The target is GTP cyclohydrolase from Mycolicibacterium.

Target sequence: MHHVLTITYTQPIEVVDQTRPAHIDWVKAQIDAGKLLLAGRQETGAGGILVTSDIEPADVEAMIATDPYLLAGVAEYDRVGFNAGLRGPGL

Starting nanobody, numbered sequentially along the chain: EVQLVESGGGLVQPGGSLRLSCAASGRDIKLANWGWFRQAPGKGRELVASIDYIGDSTYYPDSVEGRFTISRDNAKRMVYLQMNSLRAEDTAVYYCAATERVRPLKFQPYWGQGTQVTVSS

Modelled complex:
Amino acid sequence: MHHVLTITYTQPIEVVDQTRPAHIDWVKAQIDAGKLLLAGRQETGAGGILVTSDIEPADVEAMIATDPYLLAGVAEYDRVGFNAGLRGPGL
Amino acid sequence: EVQLVESGGGLVQPGGSLRLSCAASGRDIKLANWGWFRQAPGKGRELVASIDYIGDSTYYPDSVEGRFTISRDNAKRMVYLQMNSLRAEDTAVYYCAATERVRPLKFQPYWGQGTQVTVSS
């Protein structure tokens, strides 16, 4: 199952920015480990979006538990899981 | 109730070393992630080290990489920060933090009260 993860900031952007470098490094590590396909900022500036590879809901839980944003208390996650019945090239 | 208490702060000379400790007390629950933050006067809190509960994966920003080491002892519910080659800019209040999973996708951070580290000639 693939997952769309919505990150919503719960603190002012100035506070979030103190942890953002750590979060970006963490995201890169998850991509390198094959857990994430895409990551980016919401166009509104209110948070981020992560799209996972085909992983179990428990693997999503374990992954986000190590996100520096959660340790800093500056963001929260929401998840929508889906089965990829149709795929673009390279996905 | 989970409480985090830091210790080991103090005054140290530039180039010196210091080891901070953080003890968790209260409810006997597994914490999902641990970290150390610091806050210098007039600045925001900066994450300087983190370690996950299970994978022993660590993070350090460039400002402390190679000088600071986080470690943990799950049996004692302790986390440590070894600080070597200390510089004046490391002067700050250092806070221990950890997270608890309270529901699926819901994590609660806990913070200690802080311990002062002063690096001065």
């Amino acid at each position: 199952m693939h997952h769309v993860l919505t990150i919503t900031y719960t603190q002012p952007i100035e506070v979030v920015d103190q942890t953002r470098p750590a979060h970006i490094d963490w995201v890169k590590a998850q991509i390198d480990a094959g857990k994430l396909l895409l990551a980016g900022r919401q166009e509104t500036g209110a948070g981020g979006i992560l799209v996972t590879s085909d992983i179990e809901p428990a693997d999503v839980e374990a992954m986000i538990a190590t996100d520096p944003y959660l340790l800093a208390g500056v963001a929260e996650y929401d998840r929508v899981g889906f089965n990829a019945g149709l795929r673009g090239p390279g996905l | 109730e989970v409480q985090l208490v830091e210790s080991g702060g103090g005054l140290v000379q530039p180039g010196g070393s210091l080891r901070l400790s953080c003890a968790a007390s209260g409810r006997d629950i597994k914490l999902a992630n641990w970290g150390w933050f610091r806050q210098a006067p007039g600045k925001g809190r900066e994450l300087v080290a983190s370690i996950d509960y299970i994978g022993d994966s660590t993070y350090y920003p460039d400002s402390v990489e190679g000088r600071f080491t986080i470690s943990r002892d799950n049996a004692k519910r302790m986390v440590y920060l070894q600080m070597n080659s200390l510089r004046a800019e490391d002067t700050a209040v250092y806070y221990c933090a950890a997270t608890e999973r309270v529901r699926p996708l819901k994590f609660q951070p806990y913070w200690g009260q802080g311990t002062q580290v002063t690096v001065s000639s």

All structures and effects on binding described here come from computation, not from experiment.

What happens when A32E and K106R are made in the starting binder?

The modelled interface improves, and this design becomes the reference for the next step. In CDR3, Lys106 only grazes target Glu76, whereas Arg106 forms a salt bridge with target Asp78 and a hydrogen bond to the Tyr77 backbone. Position 32 in CDR1 stays marginal to target Ala65, and binder Arg101 loses its salt bridge to target Glu61. Arginine's new bonds plausibly explain the gain, though neither mutation is tested alone.

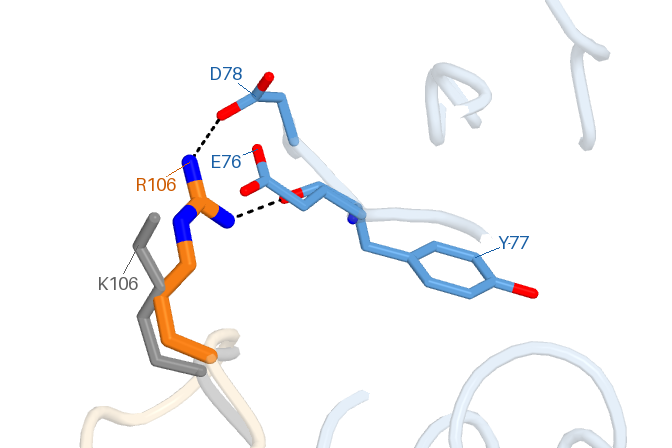
K106R beside target Glu76, Tyr77 and Asp78, with the old side chain gray, the new one orange and target residues blue. Only one of the repeated predictions is pictured each time, with dashes for its possible hydrogen bonds; only those that persist from model to model count as bonds in the text.

What does T99L do in CDR3?

It is predicted to stabilize the complex and is carried forward. Thr99 rests against target Leu71, while leucine also reaches Ala65 and Leu70, a nonpolar helical patch that probably suits its longer, hydrophobic side chain. Binder Glu32 now packs against target Ala65, and binder Asn33 hydrogen-bonds to that residue's backbone.

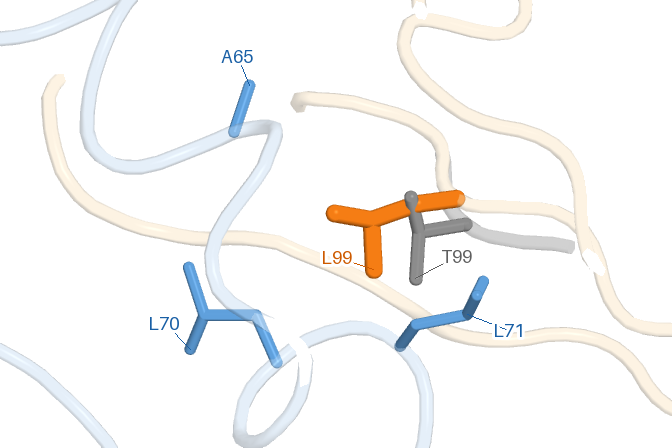
T99L with target Ala65, Leu70 and Leu71.

How does G35Q fare in CDR1?

It ranks far worse, and the reference stays. Gly35 lies at the fringe of target Leu71. With glutamine, no reliable binding arrangement emerges, so a lack of room for the side chain is only a guess.

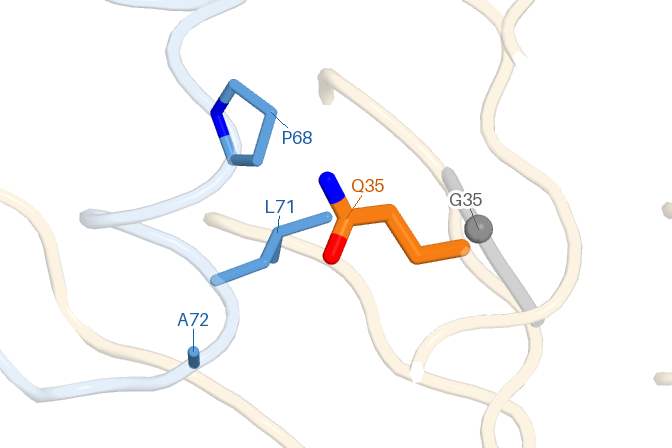
G35Q with target Pro68, Leu71 and Ala72.

What follows from A98W and L105W, both in CDR3?

The modelled interface deteriorates sharply, and both are dropped. Trp105 keeps leucine's contacts with target Glu61 and Arg79 and adds Pro57, Val60 and Ile64. Trp98, like the alanine before it, hardly meets target Leu71. The wider contact does not explain the loss; one of the bulky rings may strain the loop.

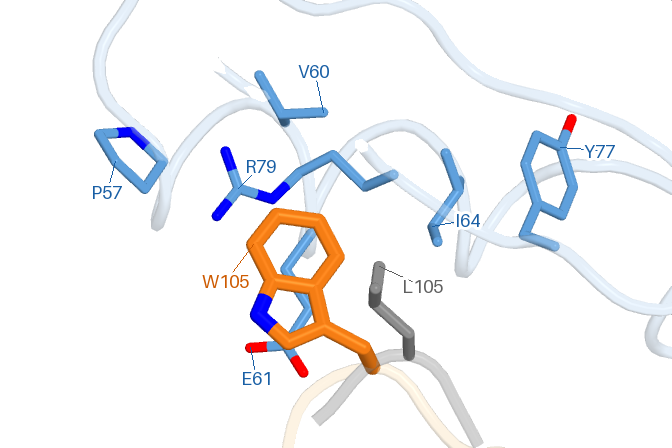
L105W with target Pro57, Val60, Glu61, Ile64, Tyr77 and Arg79.

How does the binder respond to G35S with Y59F?

The pair is predicted to destabilize the complex greatly and is not kept. In CDR2, Tyr59 lies against target Ala22 and Asp25 and hydrogen-bonds to the latter. Phenylalanine lacks the hydroxyl and holds no lasting contact. Ser35 remains peripheral to target Leu71. The missing hydroxyl is a likely cause, but serine may contribute.

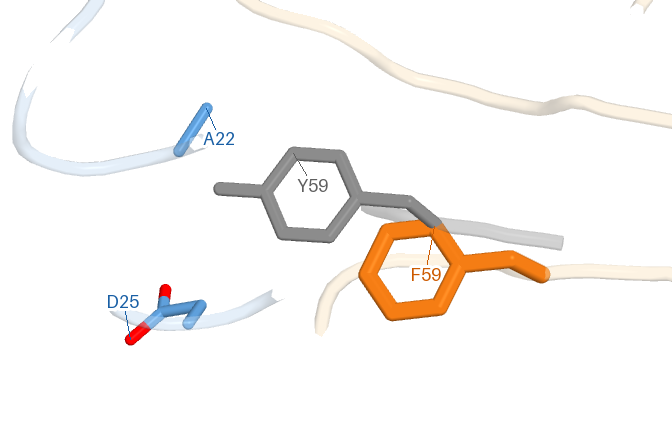
Y59F with target Ala22 and Asp25.

What about S50G and Y59E in CDR2?

This design ranks far worse, leaving the reference in place. Gly50 gives up serine's faint contact with target Leu71. Glu59 loses tyrosine's packing and hydrogen bond, merely brushing target Ala22, Trp26, Thr66 and Pro68. Its negative charge is probably a poor match for nearby target Asp25.

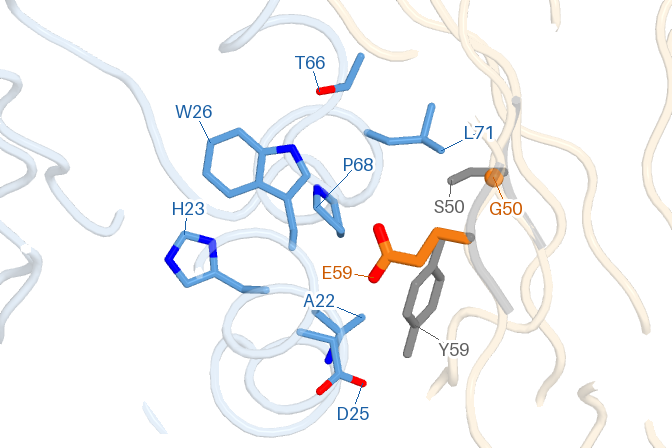
Y59E and S50G with target Ala22, His23, Asp25, Trp26, Thr66, Pro68 and Leu71.

Where do Y59I and F107M lead?

The modelled interface deteriorates, so neither is retained. Ile59 settles against target Trp26 and Pro68, leaving Ala22 and Asp25. In CDR3, Phe107 covers target Ile64, Ala65 and Leu70, but methionine misses Ile64. Binder Leu105 also loses its hold on target Glu61, although other loop residues move in. Either lost aromatic ring could matter.

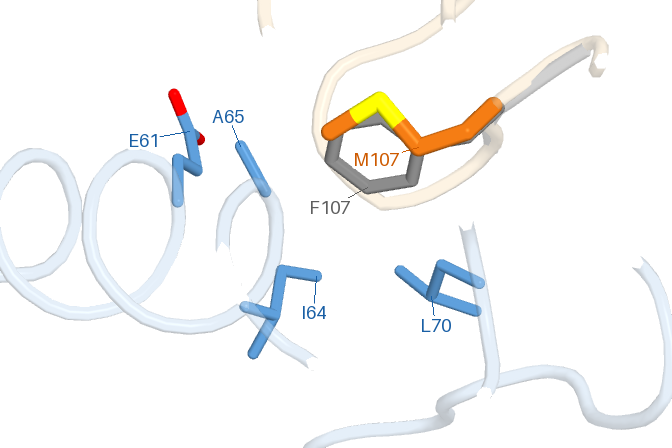
F107M with target Glu61, Ile64, Ala65 and Leu70.

What is the effect of L105F with R106K?

The ranking is about the same, and the reference is unchanged. Phe105 adds target Pro57 and Val60 to leucine's contacts and preserves the backbone hydrogen bond to Glu61. Lys106 now makes the same bonds as arginine to target Tyr77 and Asp78, suggesting that either positive side chain can serve in this setting.

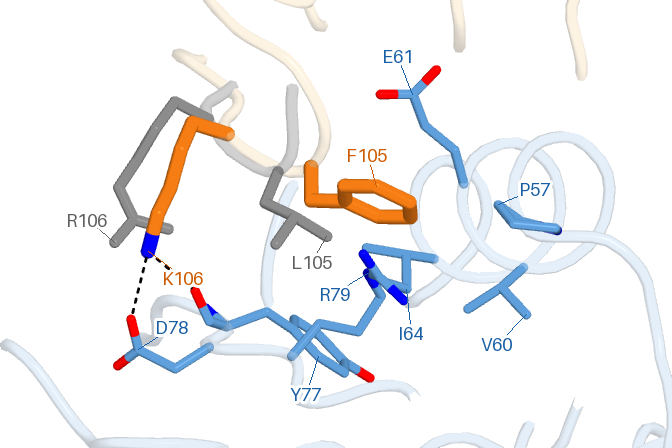
L105F and R106K with target Pro57, Val60, Glu61, Ile64, Tyr77, Asp78 and Arg79.

How does W34Y play out in CDR1?

The modelled interface is essentially unchanged, and Trp34 stays. Both rings have only a glancing contact with target Leu71, so the swap probably matters little to the target.

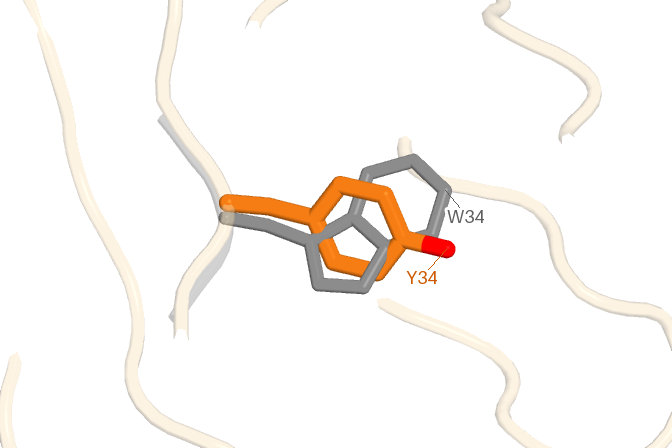
W34Y, with no target residue close enough to be drawn.

What comes of combining D52T and L99F?

The design ranks far worse and is set aside. In the reference, CDR2's Asp52 only skims target Thr66, while Leu99 fits against target Ala65, Leu70 and Leu71. The variant cannot be placed on the target with confidence. Phenylalanine may be too bulky here, but threonine's part is unknown.

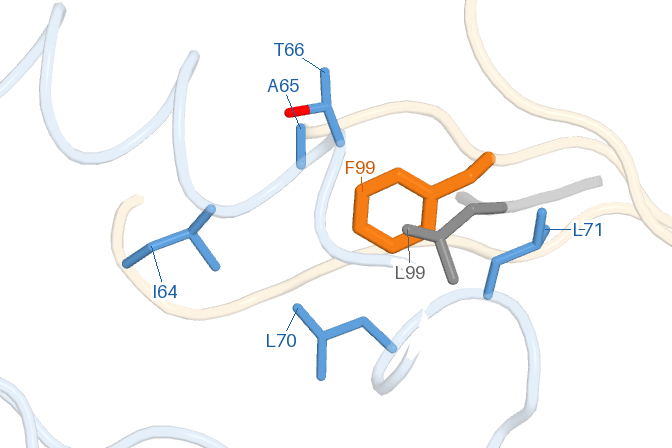
L99F with target Ile64, Ala65, Thr66, Leu70 and Leu71.

And A97V with L99A in CDR3?

These mutations are predicted to destabilize the complex and are discarded. Val97 packs against target Leu71 as alanine does. Ala99, however, loses target Ala65 and Leu70 and scarcely reaches Leu71. Shortening this side chain probably leaves the nonpolar patch underfilled.

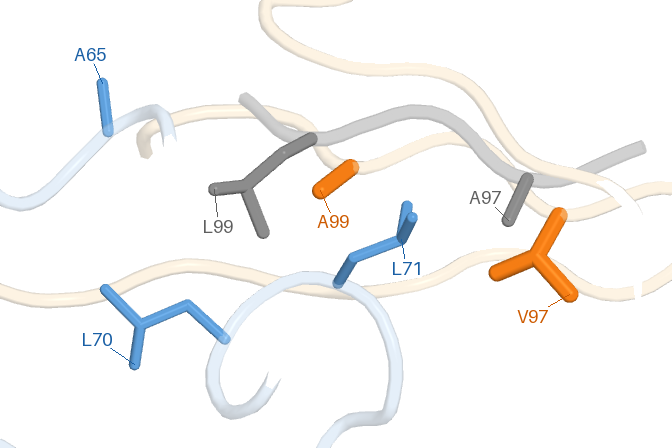
L99A and A97V with target Ala65, Leu70 and Leu71.

What does E32D change?

It ranks worse, so Glu32 remains. Aspartate has the same charge but is one carbon shorter, and it largely loses glutamate's packing against target Ala65. Binder Ala97 also slips off target Leu71. Reach therefore seems to matter at position 32.

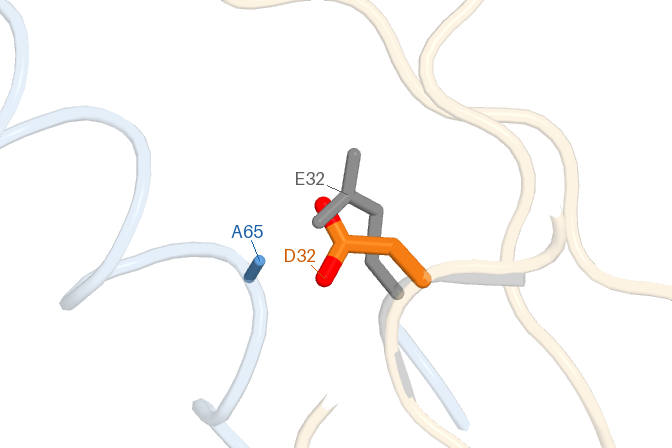
E32D with target Ala65.

How do F107L and P109K affect the complex?

The modelled interface deteriorates severely, and the reference holds. Phe107 normally spans target Ile64, Ala65 and Leu70, while CDR3's Pro109 hovers near target Leu70, Leu71 and Gly73. The variant yields no trustworthy arrangement. A smaller side chain at 107 or a charge beside the leucines could be responsible.

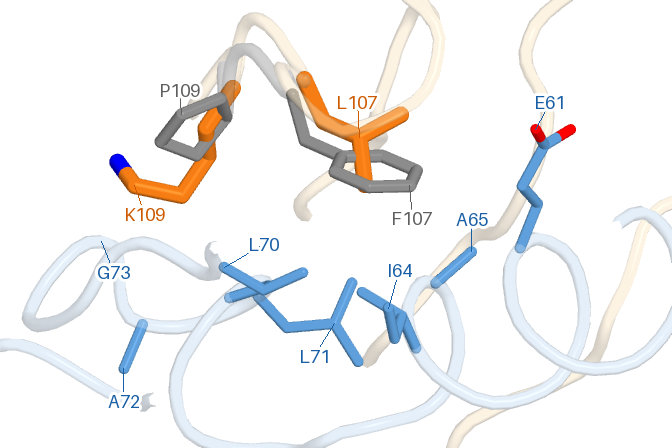
F107L and P109K with target Glu61, Ile64, Ala65, Leu70, Leu71, Ala72 and Gly73.

What happens with Y59W alone?

It is predicted to destabilize the complex, and Tyr59 is kept. Tryptophan still lies against target Ala22 and Asp25 but makes no hydrogen bond to Asp25. This single mutation gives the clearest hint that tyrosine's hydroxyl matters, as every earlier replacement also loses that bond.

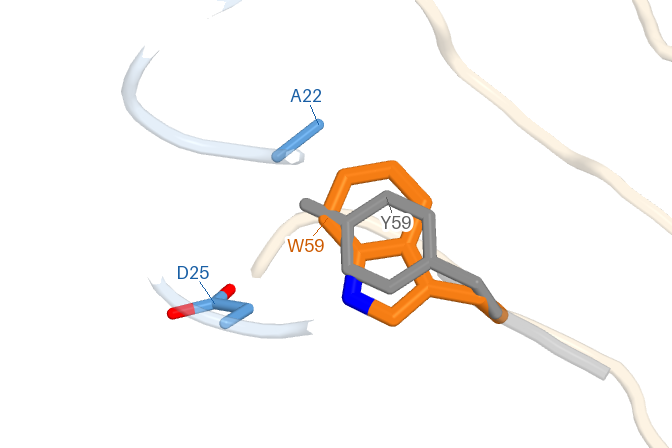
Y59W with target Ala22 and Asp25.

What do A97D and A98T bring to CDR3?

The design ranks worse and is not adopted. Asp97 maintains alanine's packing against target Leu71, while Thr98 loses a faint contact with it. The contacts explain little, though placing a charge against leucine is probably costly.

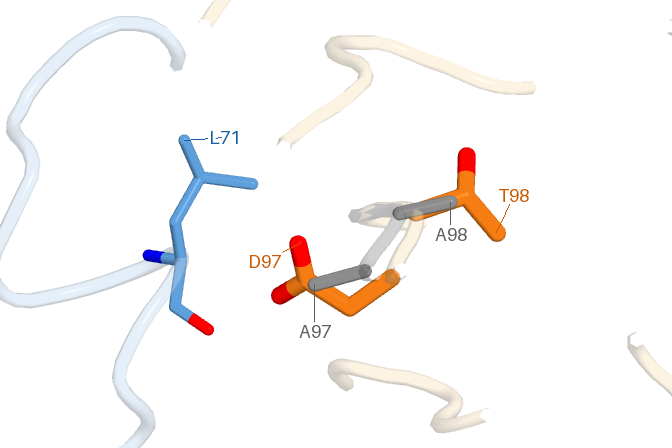
A97D and A98T with target Leu71.

What results from D52N with P109T?

The modelled interface improves, making this the new reference. Asn52, like aspartate, is barely in contact with target Thr66. Thr109 replaces proline's loose contacts with hydrogen bonds to the backbone of target Leu70 and Leu71, and binder Asn33 gains packing against Leu71. Threonine can donate hydrogen bonds where proline cannot, which may explain the gain, although this step does not separate the mutations.

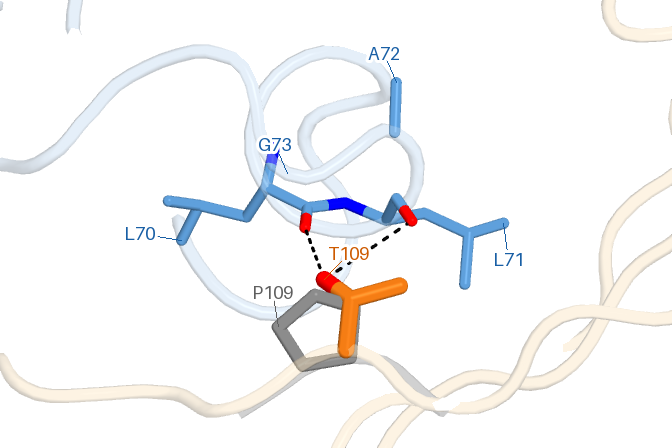
P109T with target Leu70, Leu71, Ala72 and Gly73.

Which design is best overall?

The one carrying A32E, D52N, T99L, K106R and P109T ranks far better than the start, and its interface is predicted with confidence.

Its sequence: EVQLVESGGGLVQPGGSLRLSCAASGRDIKLENWGWFRQAPGKGRELVASINYIGDSTYYPDSVEGRFTISRDNAKRMVYLQMNSLRAEDTAVYYCAALERVRPLRFQTYWGQGTQVTVSS

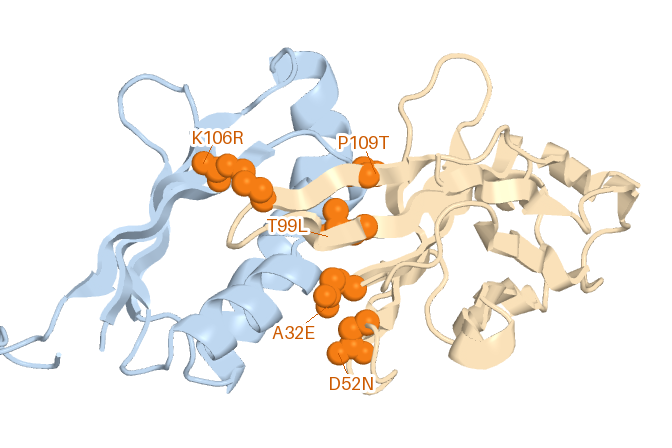
The whole final complex, with the target pale blue, the binder pale orange and side chains that differ from the start as orange spheres.

What does this target want from a binder?

The predictions favor nonpolar cover for the target's helical patch of Ile64, Ala65, Leu70, Leu71 and Ala72. Binder Leu99 and Phe107 supply it, supported by Ala97 and framework Phe37 and Trp111, with Glu32 long enough to reach target Ala65.

Around that patch, they favor well-placed polar partners: binder Tyr59 for target Asp25, a positive side chain at 106 for target Asp78 and the Tyr77 backbone, and Asn33 and Thr109 for the target's helical backbone. Target Glu61 pairs with binder Arg101 and the backbone of position 105, where leucine or phenylalanine appears acceptable.

They disfavor replacing binder Tyr59, shortening Glu32 or putting glutamine at 35. With less certainty, since these mutations come in pairs, they also argue against alanine or phenylalanine at 99, losing the ring at 107, a charge at 97, and tryptophans at 98 and 105 together.